Scientist: The target is a UspA domain-containing protein from Actinomycetes, possibly just one domain of it, and the binder is a 75-residue minibinder.

Target: MTKTIVVGVDDSETASAAARKAAELAHALGGELHVLSAYGKFETETFRSGSEEIQFTTEKDANDVASSVVDGLRRDFPDLNLTYAPMEGKPGEALVQAAERLGADVIVVGNKRVQGIARVLGSIARDVAAHAPCDVYVAHTHQRR

Starting design: SKKKKEVIKILKRLSKRYKHSRRYHRIIRYYIKQVKQAGSDEEIEKILKKAEEAVKDNPSLRRVVRFLIKILKNQ

How does the binder sit?

Colleague: Its first and fourth helices lie against the target's strands. Binder Ile10, Val64 and Phe67 gather around target Phe47, while binder Arg17, Tyr18 and Ser60 meet target Phe56. Acidic target residues, including Glu45, Glu52, Asp61 and Asp64, supply polar partners. All structures and binding effects here are computed estimates, untested by experiment.

Scientist: With that as our template, take Arg13His plus Ile71Val. Arg13 forms a salt bridge with target Glu45, hydrogen-bonds to Thr46's backbone and touches Phe47. Ile71 rests on target Ser49.

Colleague: The calculation strongly disfavors this mutant and finds no reliable pose. Both side chains shorten, which might loosen both helices' hold, but neither can be singled out.

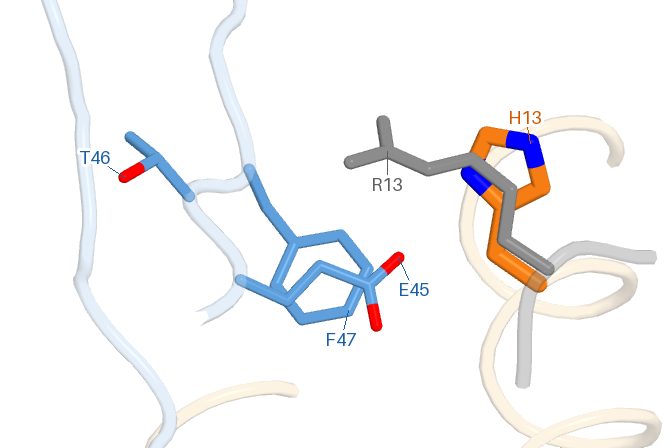
Close-up of Arg13His by target Glu45, Thr46 and Phe47, with the old side chain gray, the new one orange and target residues blue. In every panel, a dashed line is a polar contact in that particular model; the text follows the consensus of the predictions, so the two can differ.

Scientist: What about Phe67Tyr with Lys70Phe? Phe67 spans target Phe47, Arg48, Glu52, Glu53 and Ile54, and Lys70 pairs with that Glu52.

Colleague: Binding is predicted to be far worse, with no dependable placement. Two large rings on neighboring turns may crowd each other, though that is conjecture.

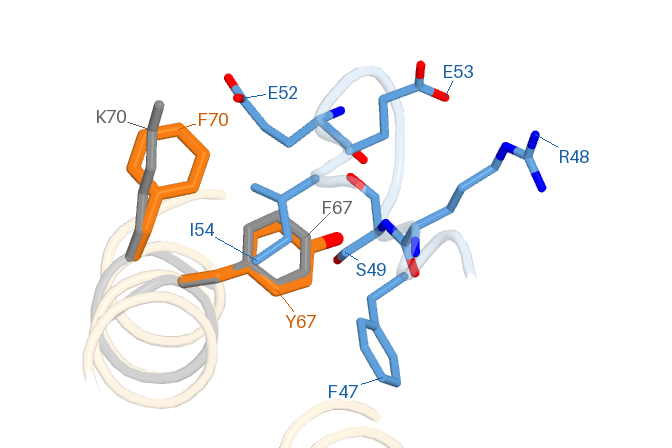
Phe67Tyr and Lys70Phe, overlaid on the template's pose, near target Phe47, Glu52 and Ile54.

Scientist: And Ala51Leu with Asn74Arg? Ala51, in the third helix, has no lasting target contact, while Asn74, near the chain's end, grazes target Glu52.

Colleague: The pair is predicted to be advantageous, and both join the template. Arg74 hydrogen-bonds to target Ser49's backbone and side chain, and binder Phe67 now touches that serine too. Arginine's reach plausibly secures this edge, although Leu51, still outside the interface, could help the fold.

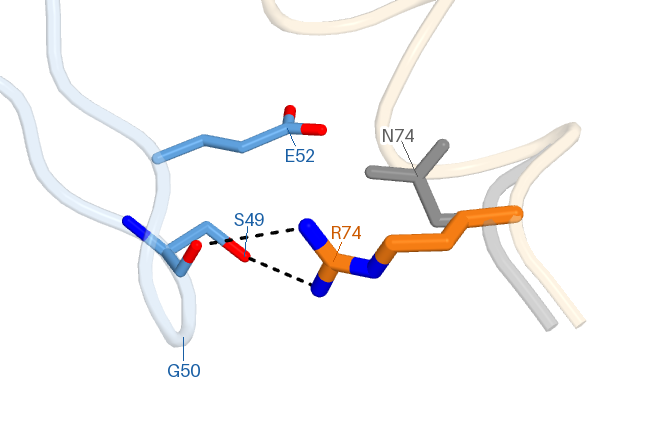
Asn74Arg beside target Ser49, Gly50 and Glu52.

Scientist: How does Ile10Arg fare alone? The isoleucine, in the first helix, lies against target Phe47.

Colleague: It is predicted to be severely damaging, leaving no trustworthy pose. A long, positively charged side chain probably fits poorly in the close quarters around that ring.

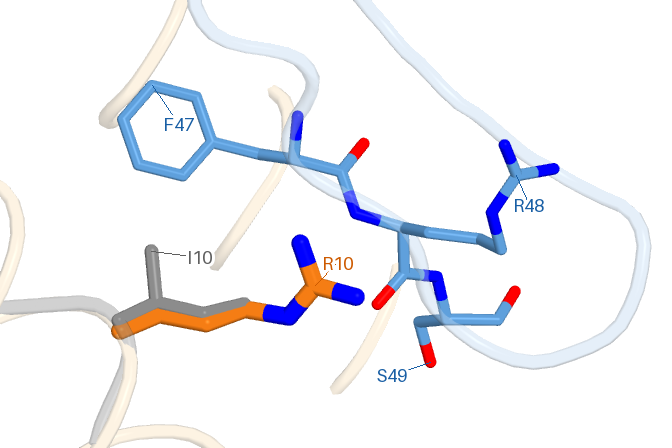
Ile10Arg, superimposed on the template's pose, near target Phe47, Arg48 and Ser49.

Scientist: Consider Arg63Glu with Phe67Tyr. Arg63 now sits near the like charge of target Lys60, and Phe67 covers the target strands from Phe47 to Ile54.

Colleague: This mutant is heavily disfavored by the calculation, and its position is unresolved. Glutamate might suit target Lys60, but it also adds negative charge facing an acidic surface. The tyrosine's share is unclear.

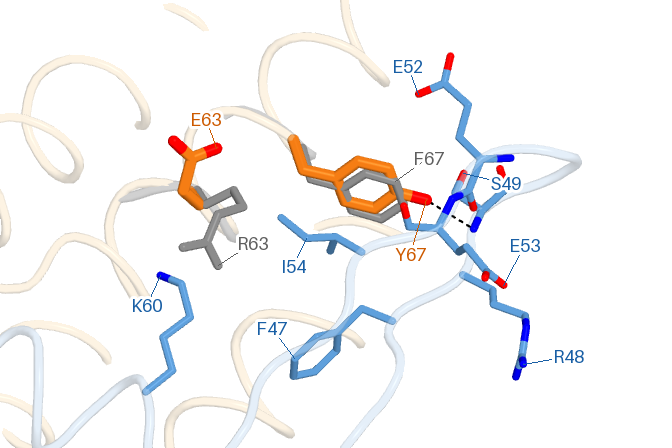
Phe67Tyr and Arg63Glu with target Phe47, Ile54 and Lys60.

Scientist: What of Arg17Lys and Asn58Tyr? Arg17 bridges to target Glu43 and Glu45 and leans on Phe56. Asn58, in a loop, hydrogen-bonds to target Asp61.

Colleague: They are predicted to bind much worse. Lys17 keeps target Glu45 and Phe56 but loses Glu43. Tyr58 retains the hydrogen bond and meets target Asp64 and Val65, while binder Val64 leaves target Ile54. These modest shifts don't explain so large a drop.

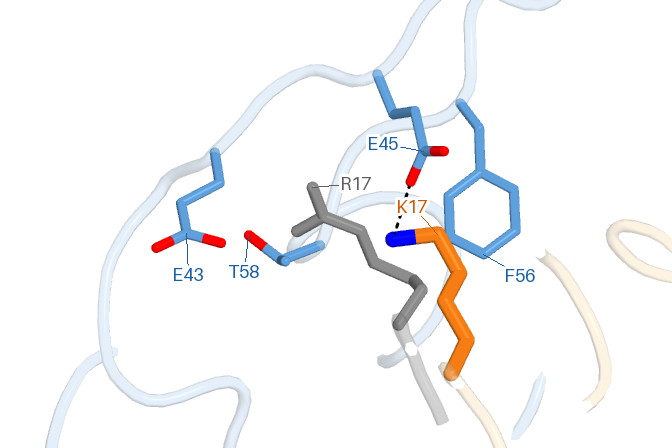
Arg17Lys near target Glu43, Glu45 and Phe56.

Scientist: Suppose that same arginine, between the target's two glutamates and Phe56, changes alone, as Arg17Leu.

Colleague: The calculation favors it, so Leu17 enters the template. The salt bridges go, but leucine nestles against all three residues, and binder Leu14 also reaches target Phe56. Covering that aromatic ring seems worth more than the charge pairs, which likely compete with water.

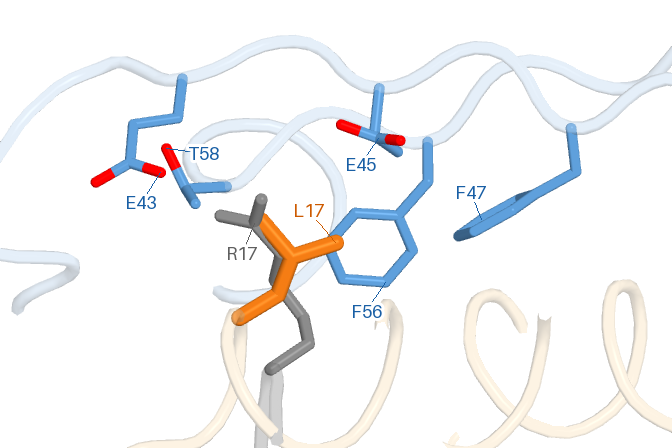
Arg17Leu among target Glu43, Glu45, Phe47 and Phe56.

Scientist: How about Glu6Asp with Phe67Lys? Glu6 hydrogen-bonds to target Ser49, and Phe67 lies across target Phe47, Ile54 and their neighbors.

Colleague: The predicted damage is severe, and no convincing pose emerges. Lysine puts a charge where a ring covered hydrophobic surface, a likely cost, and the shorter aspartate may also miss the serine.

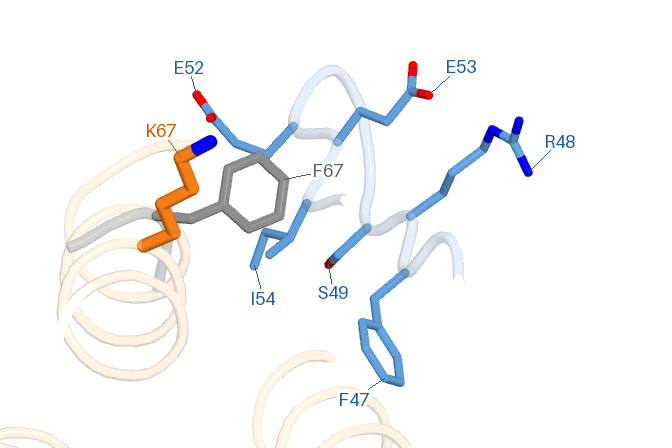
Phe67Lys by target Phe47, Arg48 and Ile54.

Scientist: Then take Ser60Tyr and Arg74Asn. Ser60 touches target Phe56 and Asp61 and hydrogen-bonds to Asp64. Arg74 holds target Ser49.

Colleague: This mutant is predicted to bind worse. Tyr60 finds backbone hydrogen bonds at target Gln55 and Thr57 but drops the bond to Asp64. Asn74 only brushes target Glu52, and binder Phe67 loses target Ser49. That fits a useful role for Arg74, though the tyrosine's bulk could also matter.

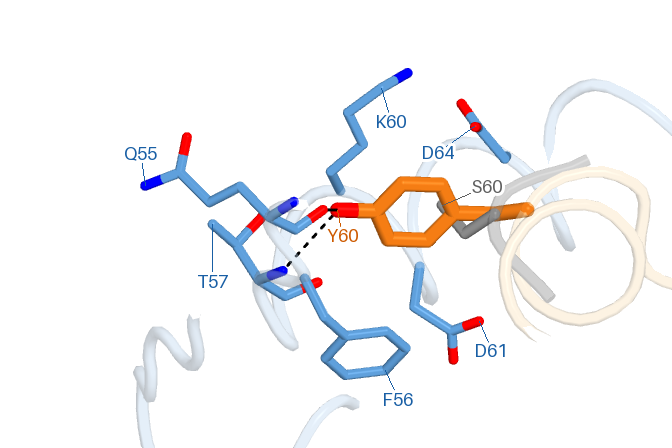
Ser60Tyr near target Gln55, Phe56, Thr57 and Asp64.

Scientist: What happens with Ile10Asp and Phe67Tyr? Both original residues contact target Phe47, with Phe67 extending to Ser49 and Ile54.

Colleague: They are predicted to be tolerated, with no clear change, so the template stands. Asp10 still touches target Phe47. Tyr67 keeps most of the ring's contacts and hydrogen-bonds to the backbone of target Arg48 and Ser49. So tyrosine can fit in some contexts, and position 10 may be more sensitive to length or positive charge than to polarity. The mutations could also offset each other.

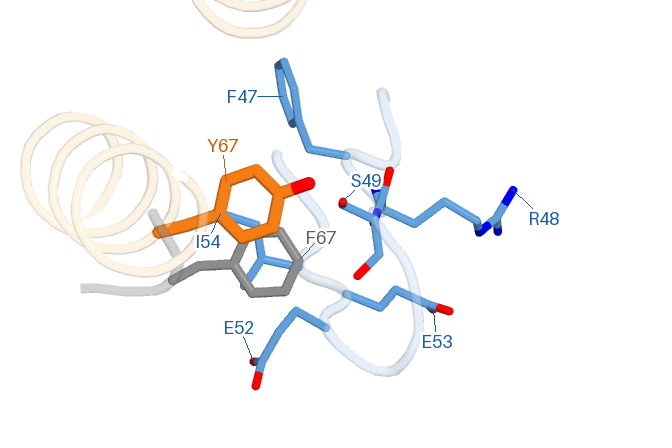
Phe67Tyr alongside target Phe47, Arg48, Ser49 and Ile54.

Scientist: And Tyr18Lys with Ile71Leu? Tyr18 rests on target Phe56 and hydrogen-bonds to Asp61, while Ile71 touches target Ser49.

Colleague: The calculation disfavors them. Lys18 gains salt bridges with target Asp11 and Asp61 but abandons Phe56. Leu71 stays on target Ser49, yet binder Glu6 loses it. The new charge pairs perhaps cannot replace the aromatic packing.

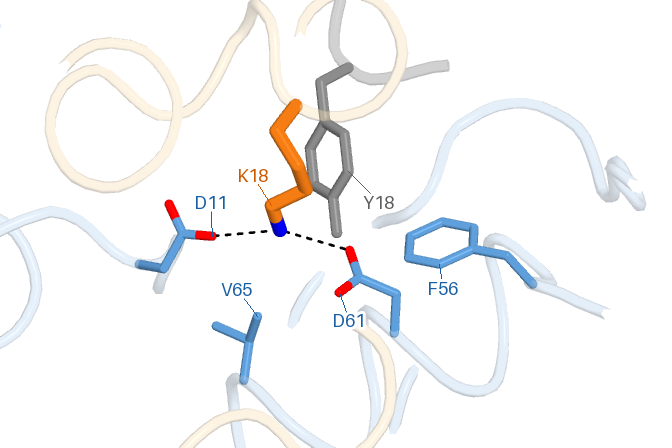
Tyr18Lys with target Asp11, Phe56 and Asp61.

Scientist: Where do Asp57Ser and Lys70Ser lead? Loop residue Asp57 hardly reaches target Ser68, and Lys70 has its salt bridge to target Glu52.

Colleague: Predicted binding is about the same, and neither is kept. Each serine only skims its predecessor's partner, so the bridge to Glu52 looks dispensable.

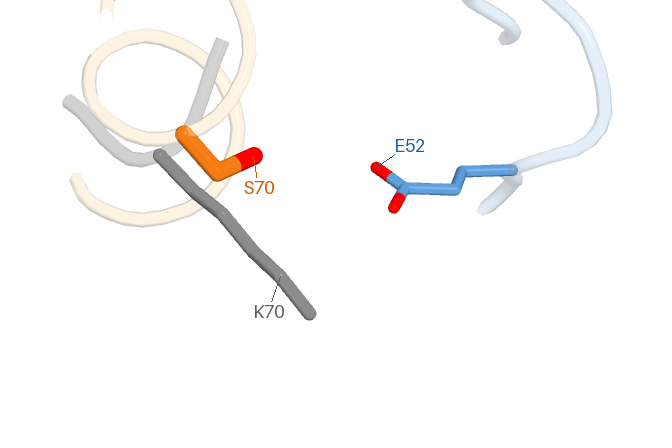
Lys70Ser next to target Glu52.

Scientist: What about two loop mutations, Lys19Arg and Asn58Arg? Lys19 has no consistent partner, while Asn58 hydrogen-bonds to target Asp61 and touches Val65.

Colleague: This mutant is predicted to bind better and becomes the template. Arg19 pairs with target Glu43. Arg58 forms salt bridges with target Asp11 and Asp61, hydrogen-bonds to Asp10's backbone and keeps Val65. Binder Arg63 also pairs with target Asp64. The arginines appear to complement the acidic rim, though their contributions can't be separated.

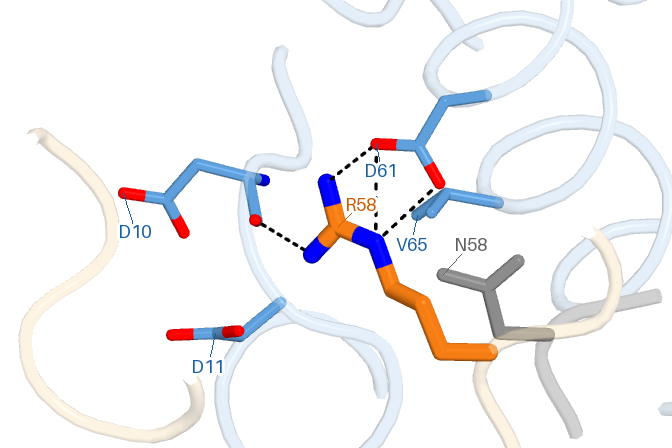
Asn58Arg among target Asp10, Asp11, Asp61 and Val65.

Scientist: Now take Arg58Met with Phe67Leu. Arg58 engages that cluster of target aspartates, and Phe67 covers target Phe47 and Ile54.

Colleague: Much worse binding is predicted. Met58 lies against target Asp64 and Val65 without the polar bonds. Leu67 keeps most of the ring's partners, but binder Glu6 loses target Ser49. Lost charge pairing and a smaller hydrophobic side chain could both contribute.

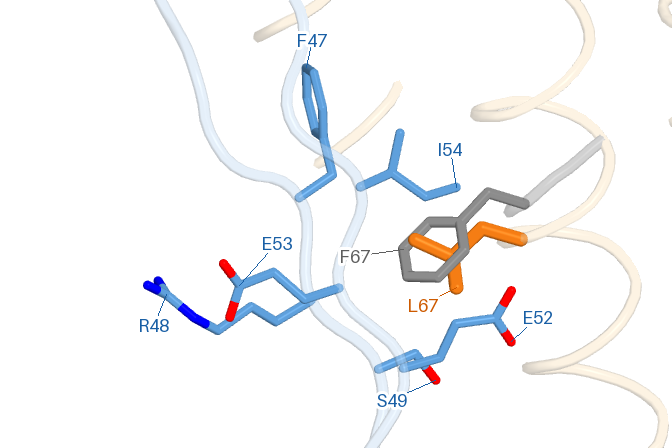
Phe67Leu by target Phe47, Ser49 and Ile54.

Scientist: How do Leu17Val and Arg58Ser compare? Leu17 currently touches target Glu45, Phe47 and Phe56, and Arg58 bridges target Asp11 and Asp61.

Colleague: They are disfavored by the calculation. Val17 no longer reaches target Phe47, and Ser58 keeps just a hydrogen bond to target Asp61. Both replacements may simply be too short.

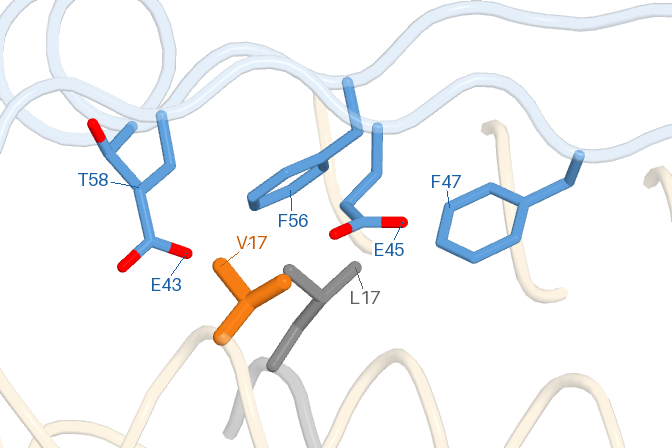
Leu17Val near target Glu45, Phe47 and Phe56.

Scientist: And Arg13Val with Arg23Asn? Arg13 still engages target Glu45, Thr46 and Phe47. Arg23, in the second helix, lightly brushes target Asp11 and Glu13.

Colleague: The calculation is roughly indifferent, and the template stays. Val13 sits against target Glu45 and Phe47, while Asn23 remains marginal. Nonpolar contact can apparently replace Arg13's polar bonds, so losing those alone probably doesn't explain the earlier histidine mutant.

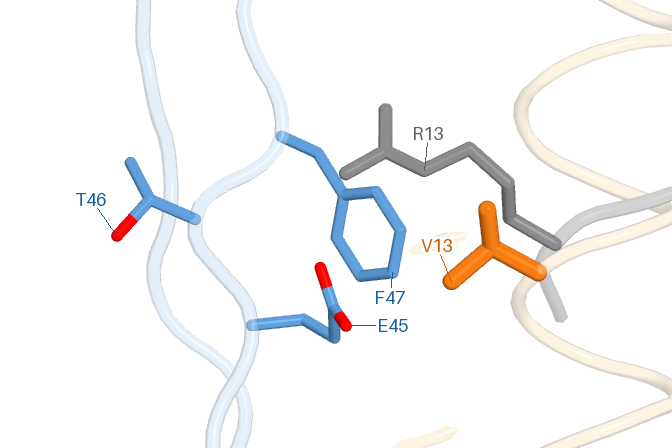
Arg13Val beside target Glu45, Thr46 and Phe47.

Scientist: Consider Arg63His and Phe67Gln. Arg63 pairs with target Asp64 near Lys60, and Phe67 lies over the strands at target Phe47 and Ile54.

Colleague: These are predicted to be highly damaging. Both new residues touch target Ile54, and Gln67 hydrogen-bonds to target Glu52, but it leaves Phe47 and His63 makes no salt bridge. One hydrogen bond seems poor compensation for the ring's broad coverage.

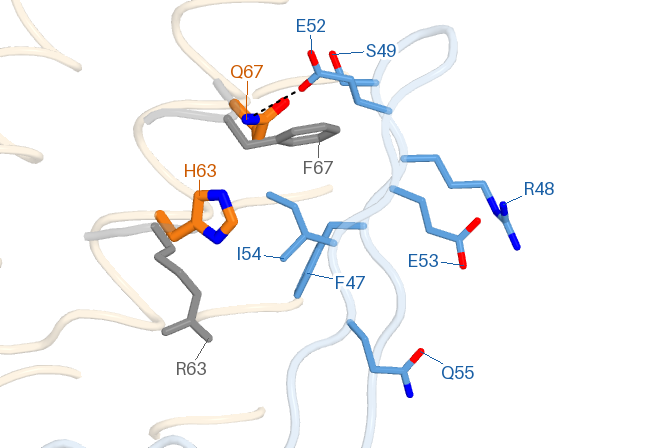
Phe67Gln and Arg63His with target Phe47, Glu52 and Ile54.

Scientist: What of Leu17Glu with Val64Gln? Leu17 meets target Glu45, Phe47 and Phe56, and Val64 also touches that Phe47.

Colleague: The calculation disfavors this mutant by a wide margin. The binder adopts a different pose, with neither new residue in steady contact. Polar groups probably disrupt the hydrophobic center, and Glu17 would face the target's own glutamates.

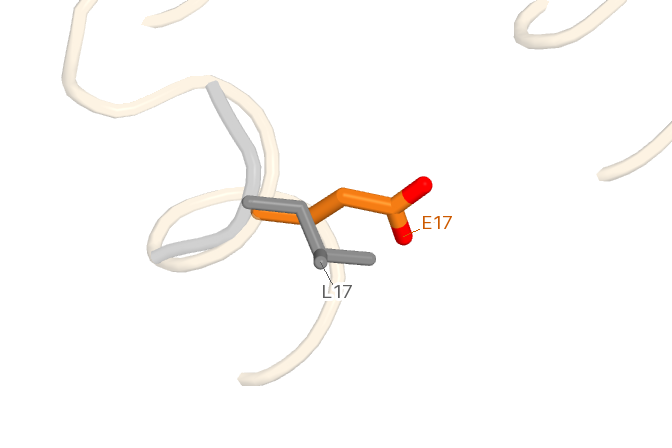
Leu17Glu, with the template binder overlaid on the mutant's pose.

Scientist: How about Ser21Asn with Phe67Asn? Loop residue Ser21 now just grazes target Asp11, while Phe67 spreads over target Phe47, Ile54 and nearby residues.

Colleague: It is predicted to bind far worse. Asn21 hydrogen-bonds to target Asp10's backbone, but Asn67 touches only target Ser49 and Ile54. Binder Glu6 loses target Ser49, and binder Arg58 its bridge to target Asp11. Removing the ring from Phe47 is again a likely cause.

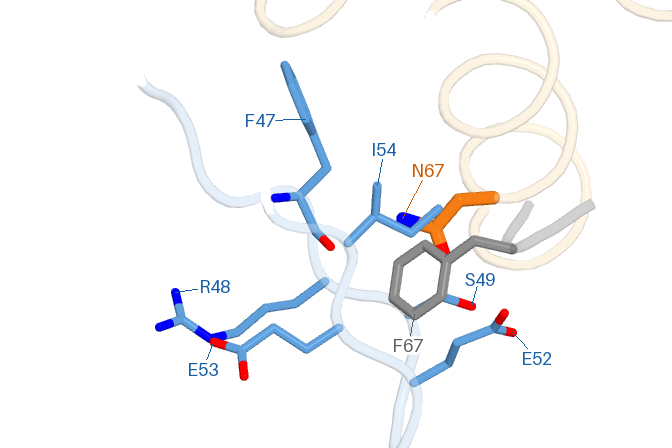
Phe67Asn near target Phe47, Ser49 and Ile54.

Scientist: Which design comes out best overall?

Colleague: The template carrying Arg17Leu, Lys19Arg, Ala51Leu, Asn58Arg and Asn74Arg. It is predicted to bind far better than the start, with a confidently modeled interface.

Final design: SKKKKEVIKILKRLSKLYRHSRRYHRIIRYYIKQVKQAGSDEEIEKILKKLEEAVKDRPSLRRVVRFLIKILKRQ

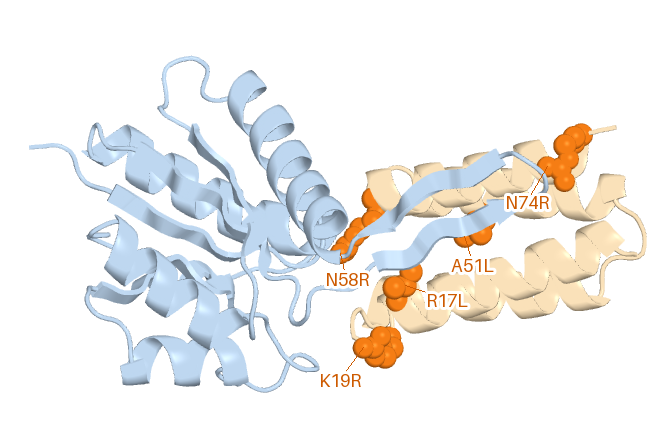
The whole final complex, with the target pale blue, the binder pale orange and side chains that differ from the start as orange spheres.

Scientist: So what does this target want from a binder?

Colleague: The predictions favor hydrophobic cover over target Phe47, Ile54 and Phe56. On the binder, that means an aromatic ring at 67, most reliably phenylalanine, and leucine at 17, supported by Ile10, Leu14, Tyr18 and Val64. Around that center they favor arginines, at 19 for target Glu43, at 58 for target Asp11 and Asp61, and at 74 for target Ser49, with Ser60 and Arg63 meeting target Asp64. The binder's salt bridges from 13 and 70 look optional.

They argue against arginine at 10, nonaromatic residues at 67, polar replacements at 17 and 64 together, and giving up Arg58. Most of those warnings come from paired mutations, so individual effects remain uncertain. Overall, the predictions favor keeping the target's aromatic rings covered while placing positive charge along its acidic rim.